A protein surface that mixes oily side chains, charged groups and bare backbone poses an awkward chemical problem: a binder has to cover the grease without stranding a charge or a hydrogen-bonding group away from water. The surface here belongs to a Gcp-like domain-containing protein from Oenococcus, and the binder is a nanobody. Every structure below is a computer model of the pair, and every outcome is a prediction rather than a measurement.

Target sequence: MKILSIDTSGSSLNVGLLDSSTGLFFAHEHTKDEARTHSMKILPAIQALMTKAGWSFDQLDRIALTAGPGSFTGLRIGAAVAKMIAGQTFAELVPVSTLEMIALSARLSAADPNTTSYLPMINARNHNVFAAICRPGKPLDDEGHWPFADFLSKAPKNSIFVFEQGTGDDFKAEIQTAGLKFIEQPSEKLIDAKLLAQQGLSAARADADSFAPRYLRKTAAEMAWLKKHPDAGDGDYAKYVSEV

Starting nanobody: QVQLQESGGGLVQAGGSLRLSCAASGNTSSILFEGWYRQAPGKERELVASILSGVYTLYADSVKGRFTISRDNAKNTVYLQMNSLKPEDTAVYYCAAIVDDGGEEPVDFDDLFDYWGQGTQVTVSS

Modelled complex:
């Protein structure tokens, strides 16, 4: 199976090609040209990898991409490119949670993968985070948009926060006071492009029209609505807004 | 906000040519991605051509070699040059744009494009 992986969720562009039948993998090499945006880099990077692999777009079986949370502009560029390639080929689109990829990428480089819970985290401003709990051998739990103190209160003992280098400074003292640890990853290591392609092998196929992380962010309007509807469950606000 | 205005549709004989224009107004410096979609009667809307950052182009296989997308940055206008037109190209053609608005909302693949034009009819007679 030939898979293109795309991550535009953070500061670095992570792109790879995997042939799962041979184990052959090509990755976009990060350069010192840090001023370029994802929109200027993504298509040249894909084309260079396709040329290096000797592949045409018609040979792609799947496109695995991070679908959020993360950089809103970057995610939309990555999603637009992925949808166009998938719409013009037989390639299947496989969206993957950004938080899942942060946790799996951290676990890949860890010394104790069998007992440690990872807490992938993205700074969401106003002392809020996008975060989840990744227990060993379990799918993500409690994935959402949280006030940091509320998420921290749910953290398992001996768990490790994971976030992009330079983005979590406002949270470090609270993590340490709670007796927990953290890992900072440079943006090019935060999401492993080979591991993202491998997730595309085992991830459930999603129709691009039906896939969305619908409630990762609770707005001030949503929070006010929830206070007035105490019996409402997750997703009820999104349903209310879409029907109006 | 961005407003998109399409023009250039009409009736043409098979083998003929048309040039569609999509003029953008408002906060046009925020536009990252522009595309042309079409919808034939009783069919789903499909991507025809797209341009990223005013430079990188992609085409549907059904139009590759016949259609050309381009951008005039001075006029904030995207063009679709349609040559060797076929009856199968008969549709309403829409332009669409993605903007950088600094939002932090999760990506919704159903609502990827922020702005759409009103549509322009292209009819290709046999």
């Amino acid at each position: 199976m030939k898979i293109l992986s795309i991550d535009t969720s953070g500061s670095s562009l992570n792109v790879g090609l995997l042939d799962s039948s041979t184990g052959l993998f090509f990755a976009h090499e990060h350069t010192k040209d840090e001023a370029r945006t994802h929109s200027m880099k993504i298509l040249p990077a894909i084309q260079a990898l396709m040329t290096k692999a000797g592949w045409s777009f018609d040979q792609l079986d799947r496109i695995a991409l991070t679908a959020g949370p993360g950089s809103f502009t970057g995610l939309r560029i990555g999603a637009a490119v992925a949808k166009m390639i998938a719409g013009q080929t037989f390639a299947e689109l496989v969206p993957v949670s950004t938080l899942e990829m942060i946790a799996l990428s951290a676990r890949l480089s860890a010394a104790d993968p069998n007992t440690t819970s990872y807490l992938p985290m993205i700074n969401a401003r106003n002392h809020n985070v996008f975060a989840a709990i990744c227990r060993p051998g379990k799918p993500l739990d409690d994935e959402g948009h949280w006030p940091f103190a509320d998420f921290l209160s749910k953290a398992p003992k001996n768990s490790i926060f994971v976030f992009e280098q330079g983005t979590g400074d406002d949270f470090k003292a609270e993590i340490q006071t709670a007796g927990l640890k953290f890992i900072e990853q440079p943006s090019e290591k935060l999401i492993d492009a080979k591991l993202l392609a491998q997730q595309g092998l085992s991830a459930a196929r999603a129709d691009a029209d039906s896939f969305a992380p619908r409630y990762l962010r609770k707005t001030a309007a949503e929070m006010a609505w929830l206070k007035k509807h105490p019996d409402a469950g997750d997703g009820d606000y999104a349903k209310y807004v879409s029907e109006v | 906000q961005v407003q998109l205005q399409e023009s250039g549709g009409g009736l043409v004989q098979a083998g003929g040519s048309l040039r569609l224009s999509c003029a953008a107004s408002g906060n046009t410096s925020s536009i990252l991605f522009e595309g042309w979609y079409r919808q034939a009667p009783g069919k789903e809307r499909e991507l025809v051509a797209s341009i990223l950052s005013g430079v990188y182009t992609l085409y549907a296989d059904s139009v590759k070699g016949r259609f050309t997308i381009s951008r005039d940055n001075a006029k904030n206008t995207v063009y679709l040059q349609m040559n060797s037109l076929k009856p199968e190209d008969t549709a309403v053609y829409y332009c669409a744009a993605i903007v950088d608005d600094g939002g932090e909302e999760p990506v919704d693949f159903d609502d990827l494009f922020d702005y759409w034009g009103q549509g322009t009819q292209v009819t290709v007679s046999s």

Residues are numbered sequentially along each chain, with no antibody numbering scheme. Mutations are always in the nanobody, and each round is compared with the best design so far. At the outset, the model cannot place the nanobody on the target with confidence.

## Round 1: Leu112

What happens when L112E puts a charge in CDR3, the third binding loop? The nanobody becomes less likely to bind, by the model. Neither version docks reliably, so contacts cannot explain the drop. Leucine stays.

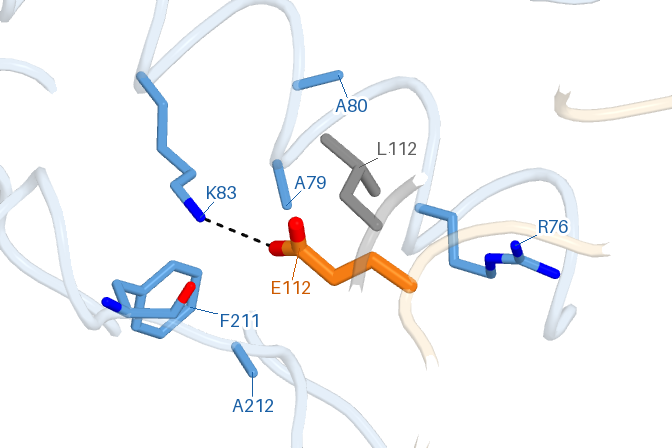
L112E near the target's Arg76, Ala79, Ala80 and Lys83, with the old side chain gray, the new one orange and target residues blue. Here and below, any dashes link polar atoms that lie close in one sampled model; a bond that most other predictions lack is treated as absent in the text.

## Round 2: Tyr59

Does Y59R, trading an aromatic ring for a positive charge in CDR2, matter? The predicted chance of binding hardly moves. There is still no dependable complex to interpret, and the mutation is dropped.

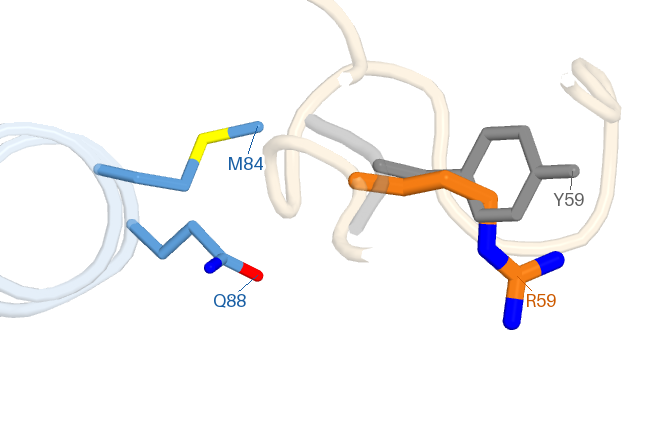
Y59R with the target's Met84 and Gln88.

## Round 3: Asp110

What about D110E, which lengthens an acidic side chain in CDR3? The model finds binding about as likely as before. The nanobody's placement remains uncertain, and aspartate stays.

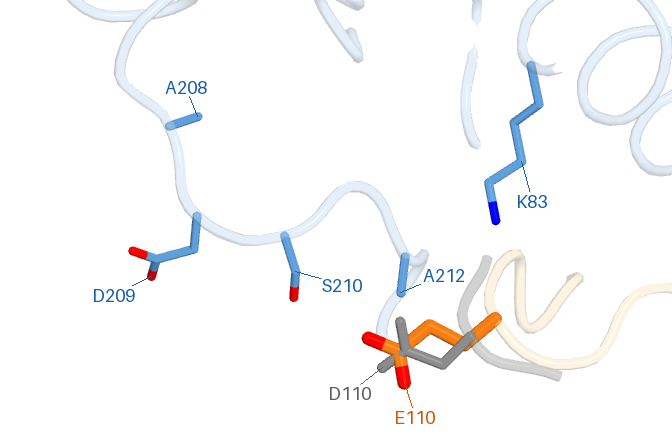
D110E near the target's Lys83, Ala208 and Asp209.

## Round 4: Asp114

How does D114S, removing a negative charge from CDR3, fare? It leaves the prediction essentially unchanged. With no trustworthy pose for either version, this says little about the charge itself, and the starting design stands.

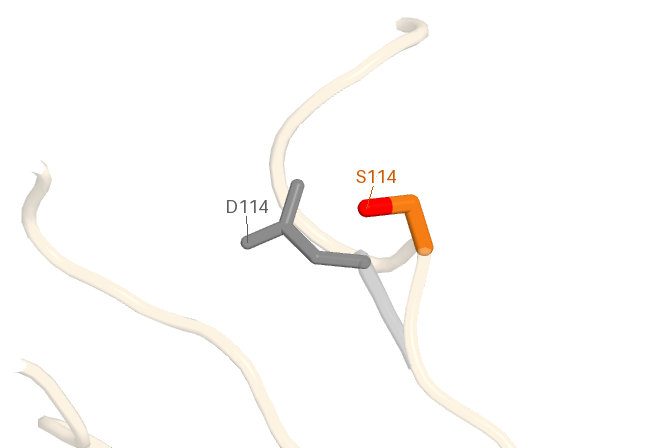
D114S, with the old binder laid onto the new pose and no target residue close enough to draw.

## Round 5: Leu32 and Pro106

What do L32V in CDR1 and P106V in CDR3 do together? By the model, they make binding far more likely. A well-defined complex appears, with Val32 against the target's helical Ile77, and Val106 against its Gly68, Pro69 and Leu216.

Valine offers compact nonpolar surface at both spots, and replacing proline may also let CDR3 take a different shape. Neither mutation is tested alone, so the credit is shared. Both carry forward.

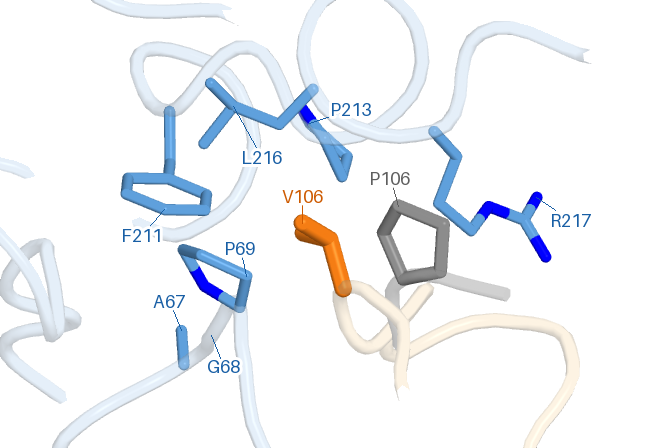
P106V among the target's Gly68, Pro69 and Leu216.

## Round 6: Leu112

Can position 112 do without a side chain, as in L112G? This variant is less likely to bind, by the model. Leu112 lies against the target's Arg76, Ala79 and Ala80 and makes a backbone hydrogen bond with Arg76, whereas glycine only grazes that arginine.

The pose shifts, and although new contacts form, the nanobody's Gly102 and Gly103 lose their hydrogen bonds to the target's Arg125 and Phe72. Leucine probably anchors the loop by covering the small alanines, so it stays.

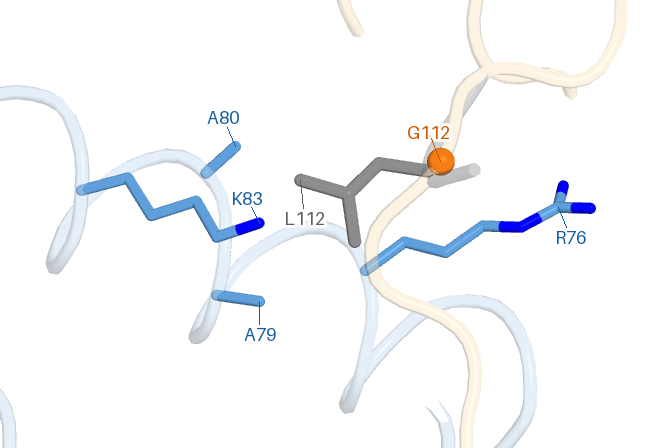
L112G beside the target's Arg76, Ala79 and Ala80.

## Round 7: Asp114

Is D114E, the same charge on a longer arm, an even trade? The model rates it less likely to bind. Asp114 forms a salt bridge with the target's Arg76, but glutamate merely brushes Arg76 and Phe72. The backbone hydrogen bonds from the nanobody's Val99 to Arg76 and Gly102 to Arg125 also vanish. In this pose, the ion pair seems to need aspartate's shorter reach, and Asp114 is retained.

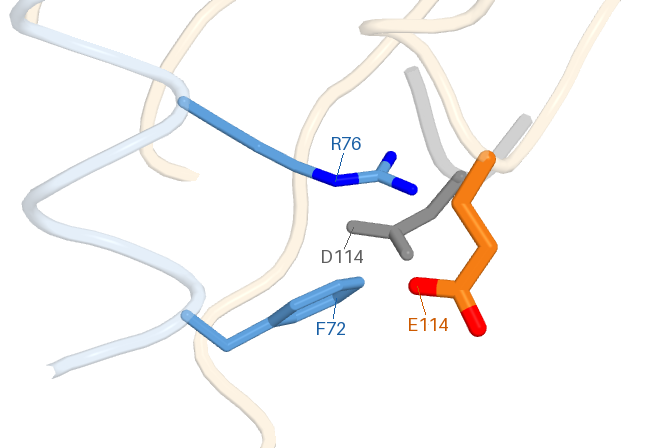
D114E with the target's Phe72 and Arg76.

## Round 8: Leu112

How does an aromatic ring do here, with L112F? Binding becomes far less likely in the model. Leucine's fit against the target's Arg76, Ala79 and Ala80 gives way to a complex too uncertain to read. Glutamate, glycine and phenylalanine have all fared worse, suggesting that this spot suits a medium-sized nonpolar side chain. Leucine remains.

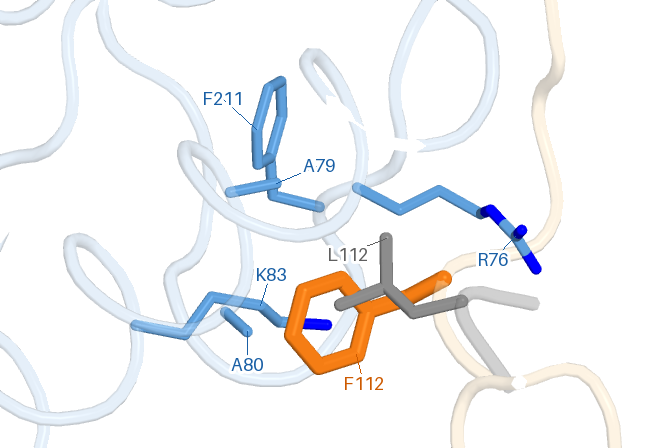
L112F near the target's Arg76, Ala79, Ala80 and Phe211.

## Round 9: Leu58

And a ring in CDR2, through L58F? The design is much less likely to bind, according to the model. Leu58 rests on the target's Leu43 and Met84, an oily patch on its helices, while the phenylalanine variant has no reliable pose. The rigid ring may fit that patch poorly, and it is not kept.

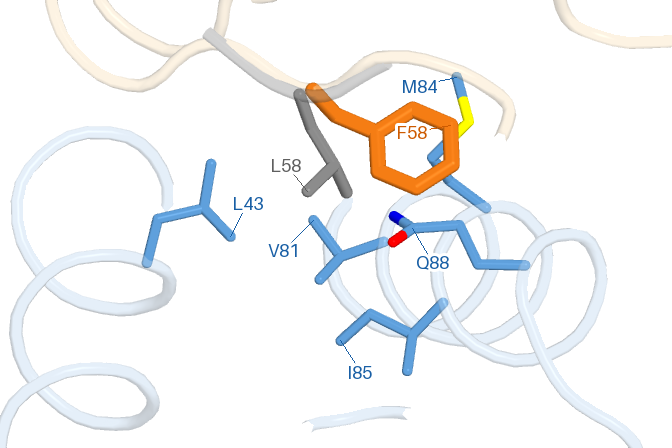
L58F, laid onto the earlier design's pose, with the target's Leu43, Val81 and Met84.

## Round 10: Asp108

What comes of D108E, another lengthened acid in CDR3? The modelled likelihood of binding falls. Neither side chain touches the target consistently, so direct contacts do not explain this.

The pose moves, however, and the nanobody's Val99, Gly102 and Gly103 lose their backbone hydrogen bonds to the target. Asp108 may help shape the loop, and it stays.

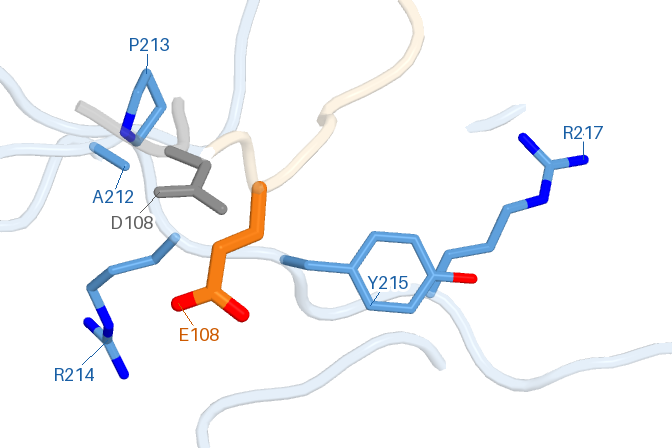
D108E near the target's Arg214, Tyr215 and Arg217.

## Round 11: Glu105

What if E105G strips a side chain from the middle of CDR3? The model now finds the nanobody far more likely to bind. Glycine gives up glutamate's contact with the target's Phe72 but preserves the backbone-to-backbone hydrogen bond with Gly70. Next door, the nanobody's Val106 gains contact with the target's Tyr215.

The backbone seems to be what counts here. Glycine may let the loop settle more comfortably, and it removes a charge from beside an aromatic ring. E105G joins the best design so far.

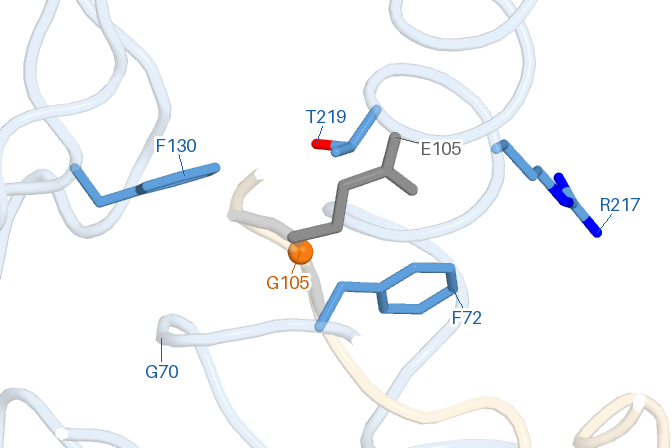
E105G beside the target's Gly70, Phe72 and Phe130.

## Round 12: Ser50

Does S50M, a longer and oilier side chain in CDR2, make a difference? Binding is predicted to be about equally likely. Serine scarcely reaches the target's Met84, while methionine lies against both Val81 and Met84. Elsewhere, the nanobody's Asp101 gains a hydrogen bond to Thr73, but its Ser53 loses contact with Met40. These changes may cancel, and serine stays.

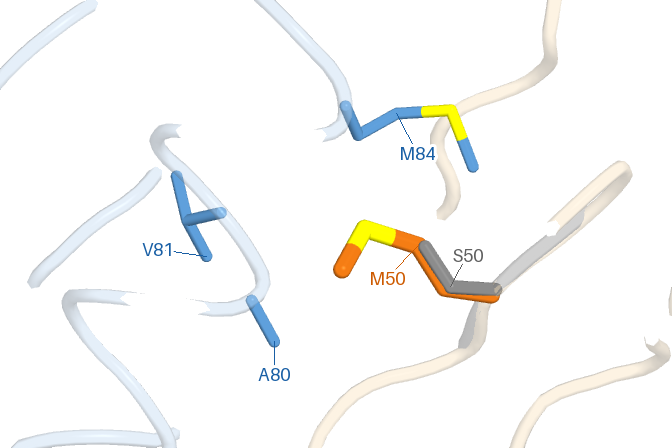
S50M with the target's Ala80, Val81 and Met84.

## Round 13: Ser53

How does CDR2 take to the bulk of S53Y? It makes binding more likely, by the model. Serine hydrogen-bonds to the target's Ser39 and touches Met40; tyrosine gives up the bond and keeps the Met40 contact. The nanobody's Leu52 also exchanges Ser39 for the nonpolar Ile77.

A ring against methionine and a leucine against isoleucine plausibly outweigh the lost polar interaction. S53Y is carried forward.

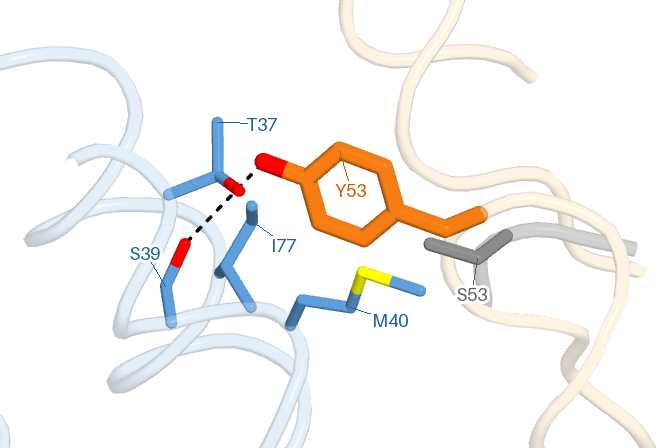
S53Y near the target's Ser39, Met40 and Ile77.

## Round 14: Leu58 and Gly105

What follows from pairing L58V in CDR2 with G105I in CDR3? The predicted chance of binding drops sharply. Val58 still reaches the target's Leu43 and Met84. Ile105 presses against its Gly70 and Phe130, but the backbone hydrogen bond to Gly70 is gone.

The pose shifts, costing the hydrogen bonds from the nanobody's Gly102 and Gly103 as well. A branched side chain at 105 could be distorting the loop, though the two mutations cannot be separated. Neither is kept.

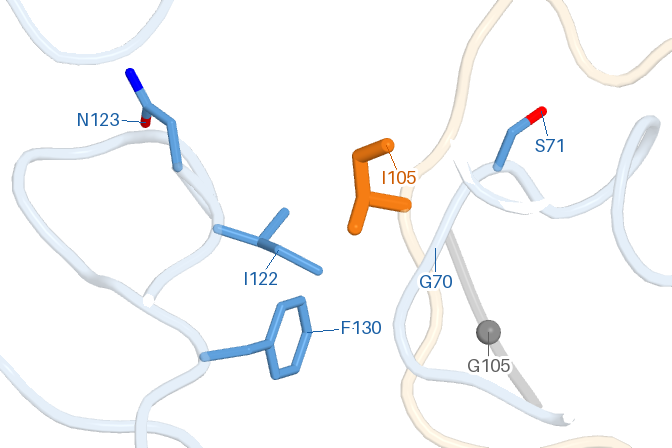
G105I, with the old binder laid onto the new pose, near the target's Gly70 and Phe130.

## Round 15: Asp100

What does D100Y, swapping an acid for a ring in CDR3, change? Very little in how likely the model thinks binding is. Tyrosine keeps aspartate's contact with the target's Thr73 but loses its hydrogen bond there, while the nanobody's Asp101 picks up Phe72. The exchange appears even, and aspartate stays.

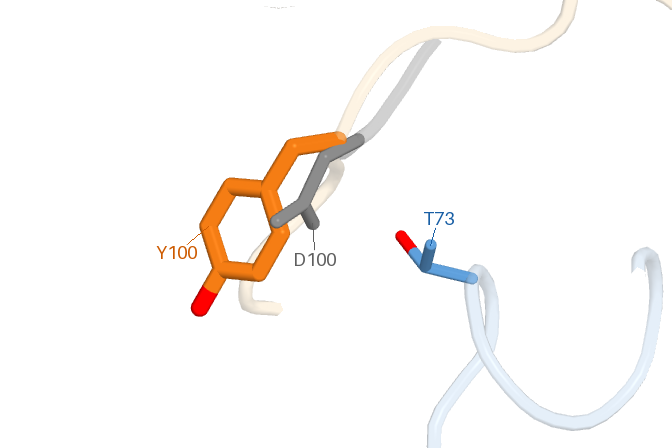
D100Y beside the target's Thr73.

## Round 16: Gly103

Is there room in CDR3 for G103R? Apparently so, as the design is about as likely to bind, by the model. Arginine keeps the backbone hydrogen bond with the target's Phe72 and adds contact with Phe72 and Ser242. It also brings a positive charge near the target's Arg76, which may offset the gain. Glycine is retained.

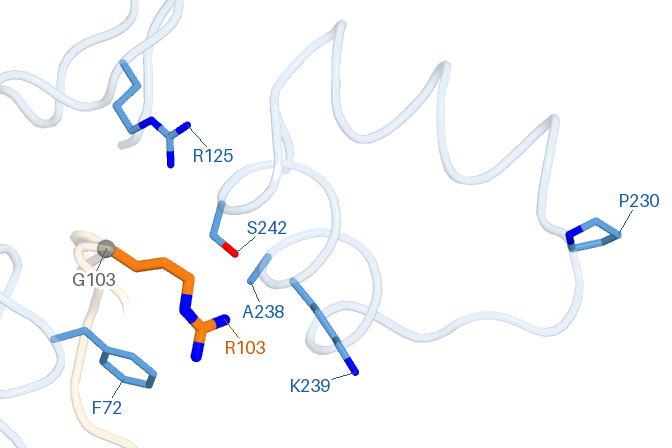
G103R with the target's Phe72, Arg125 and Ser242.

## The resulting design

The best design overall comes from round 13 and carries L32V, S53Y, E105G and P106V. By the model, it is far more likely to bind than the starting nanobody, and its interface is predicted with confidence.

Final nanobody: QVQLQESGGGLVQAGGSLRLSCAASGNTSSIVFEGWYRQAPGKERELVASILYGVYTLYADSVKGRFTISRDNAKNTVYLQMNSLKPEDTAVYYCAAIVDDGGEGVVDFDDLFDYWGQGTQVTVSS

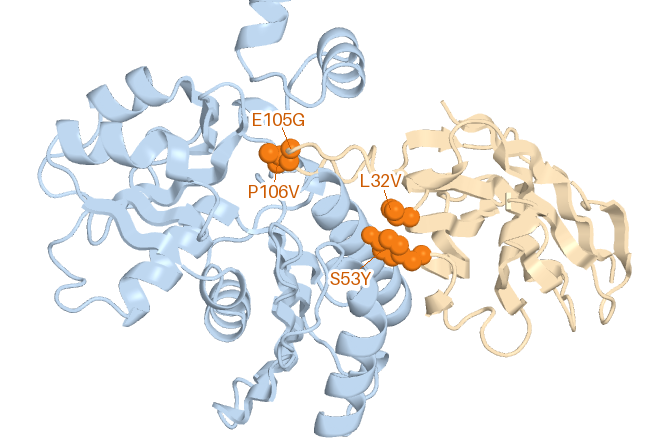
The whole final complex, with the target pale blue, the binder pale orange and side chains that differ from the start as orange spheres.

## What this target wants

The predictions favor nonpolar cover for the target's helices. The nanobody's Val32 and Phe33 meet Ile77, while Leu52, Tyr53, Tyr56 and Leu58 spread over the patch formed by Met40, Leu43 and Met84. In CDR3, Val106 lies against Pro69, Tyr215 and Leu216, Phe109 against Leu65, Leu93 and Pro95, and Leu112 against Ala79 and Ala80.

They also favor a CDR3 whose backbone can hydrogen-bond to the target's Ala67, Gly70, Phe72, Arg76 and Arg125, with glycine the preferred residue tried at 105. Acidic side chains complete the modelled interface: the nanobody's Asp114 pairs with Arg76, Glu104 with Arg125, and Asp111 with Lys227.

The predictions argue against phenylalanine at 58 or 112, glycine or glutamate at 112, and lengthening the aspartates at 108 and 114. Larger side chains at 50, 100 and 103 are tolerated but bring no clear gain. Above all, they favor keeping CDR3's backbone hydrogen bonds, since variants that lose the Gly102 bond to the target's Arg125 fare worse even as they add contacts elsewhere.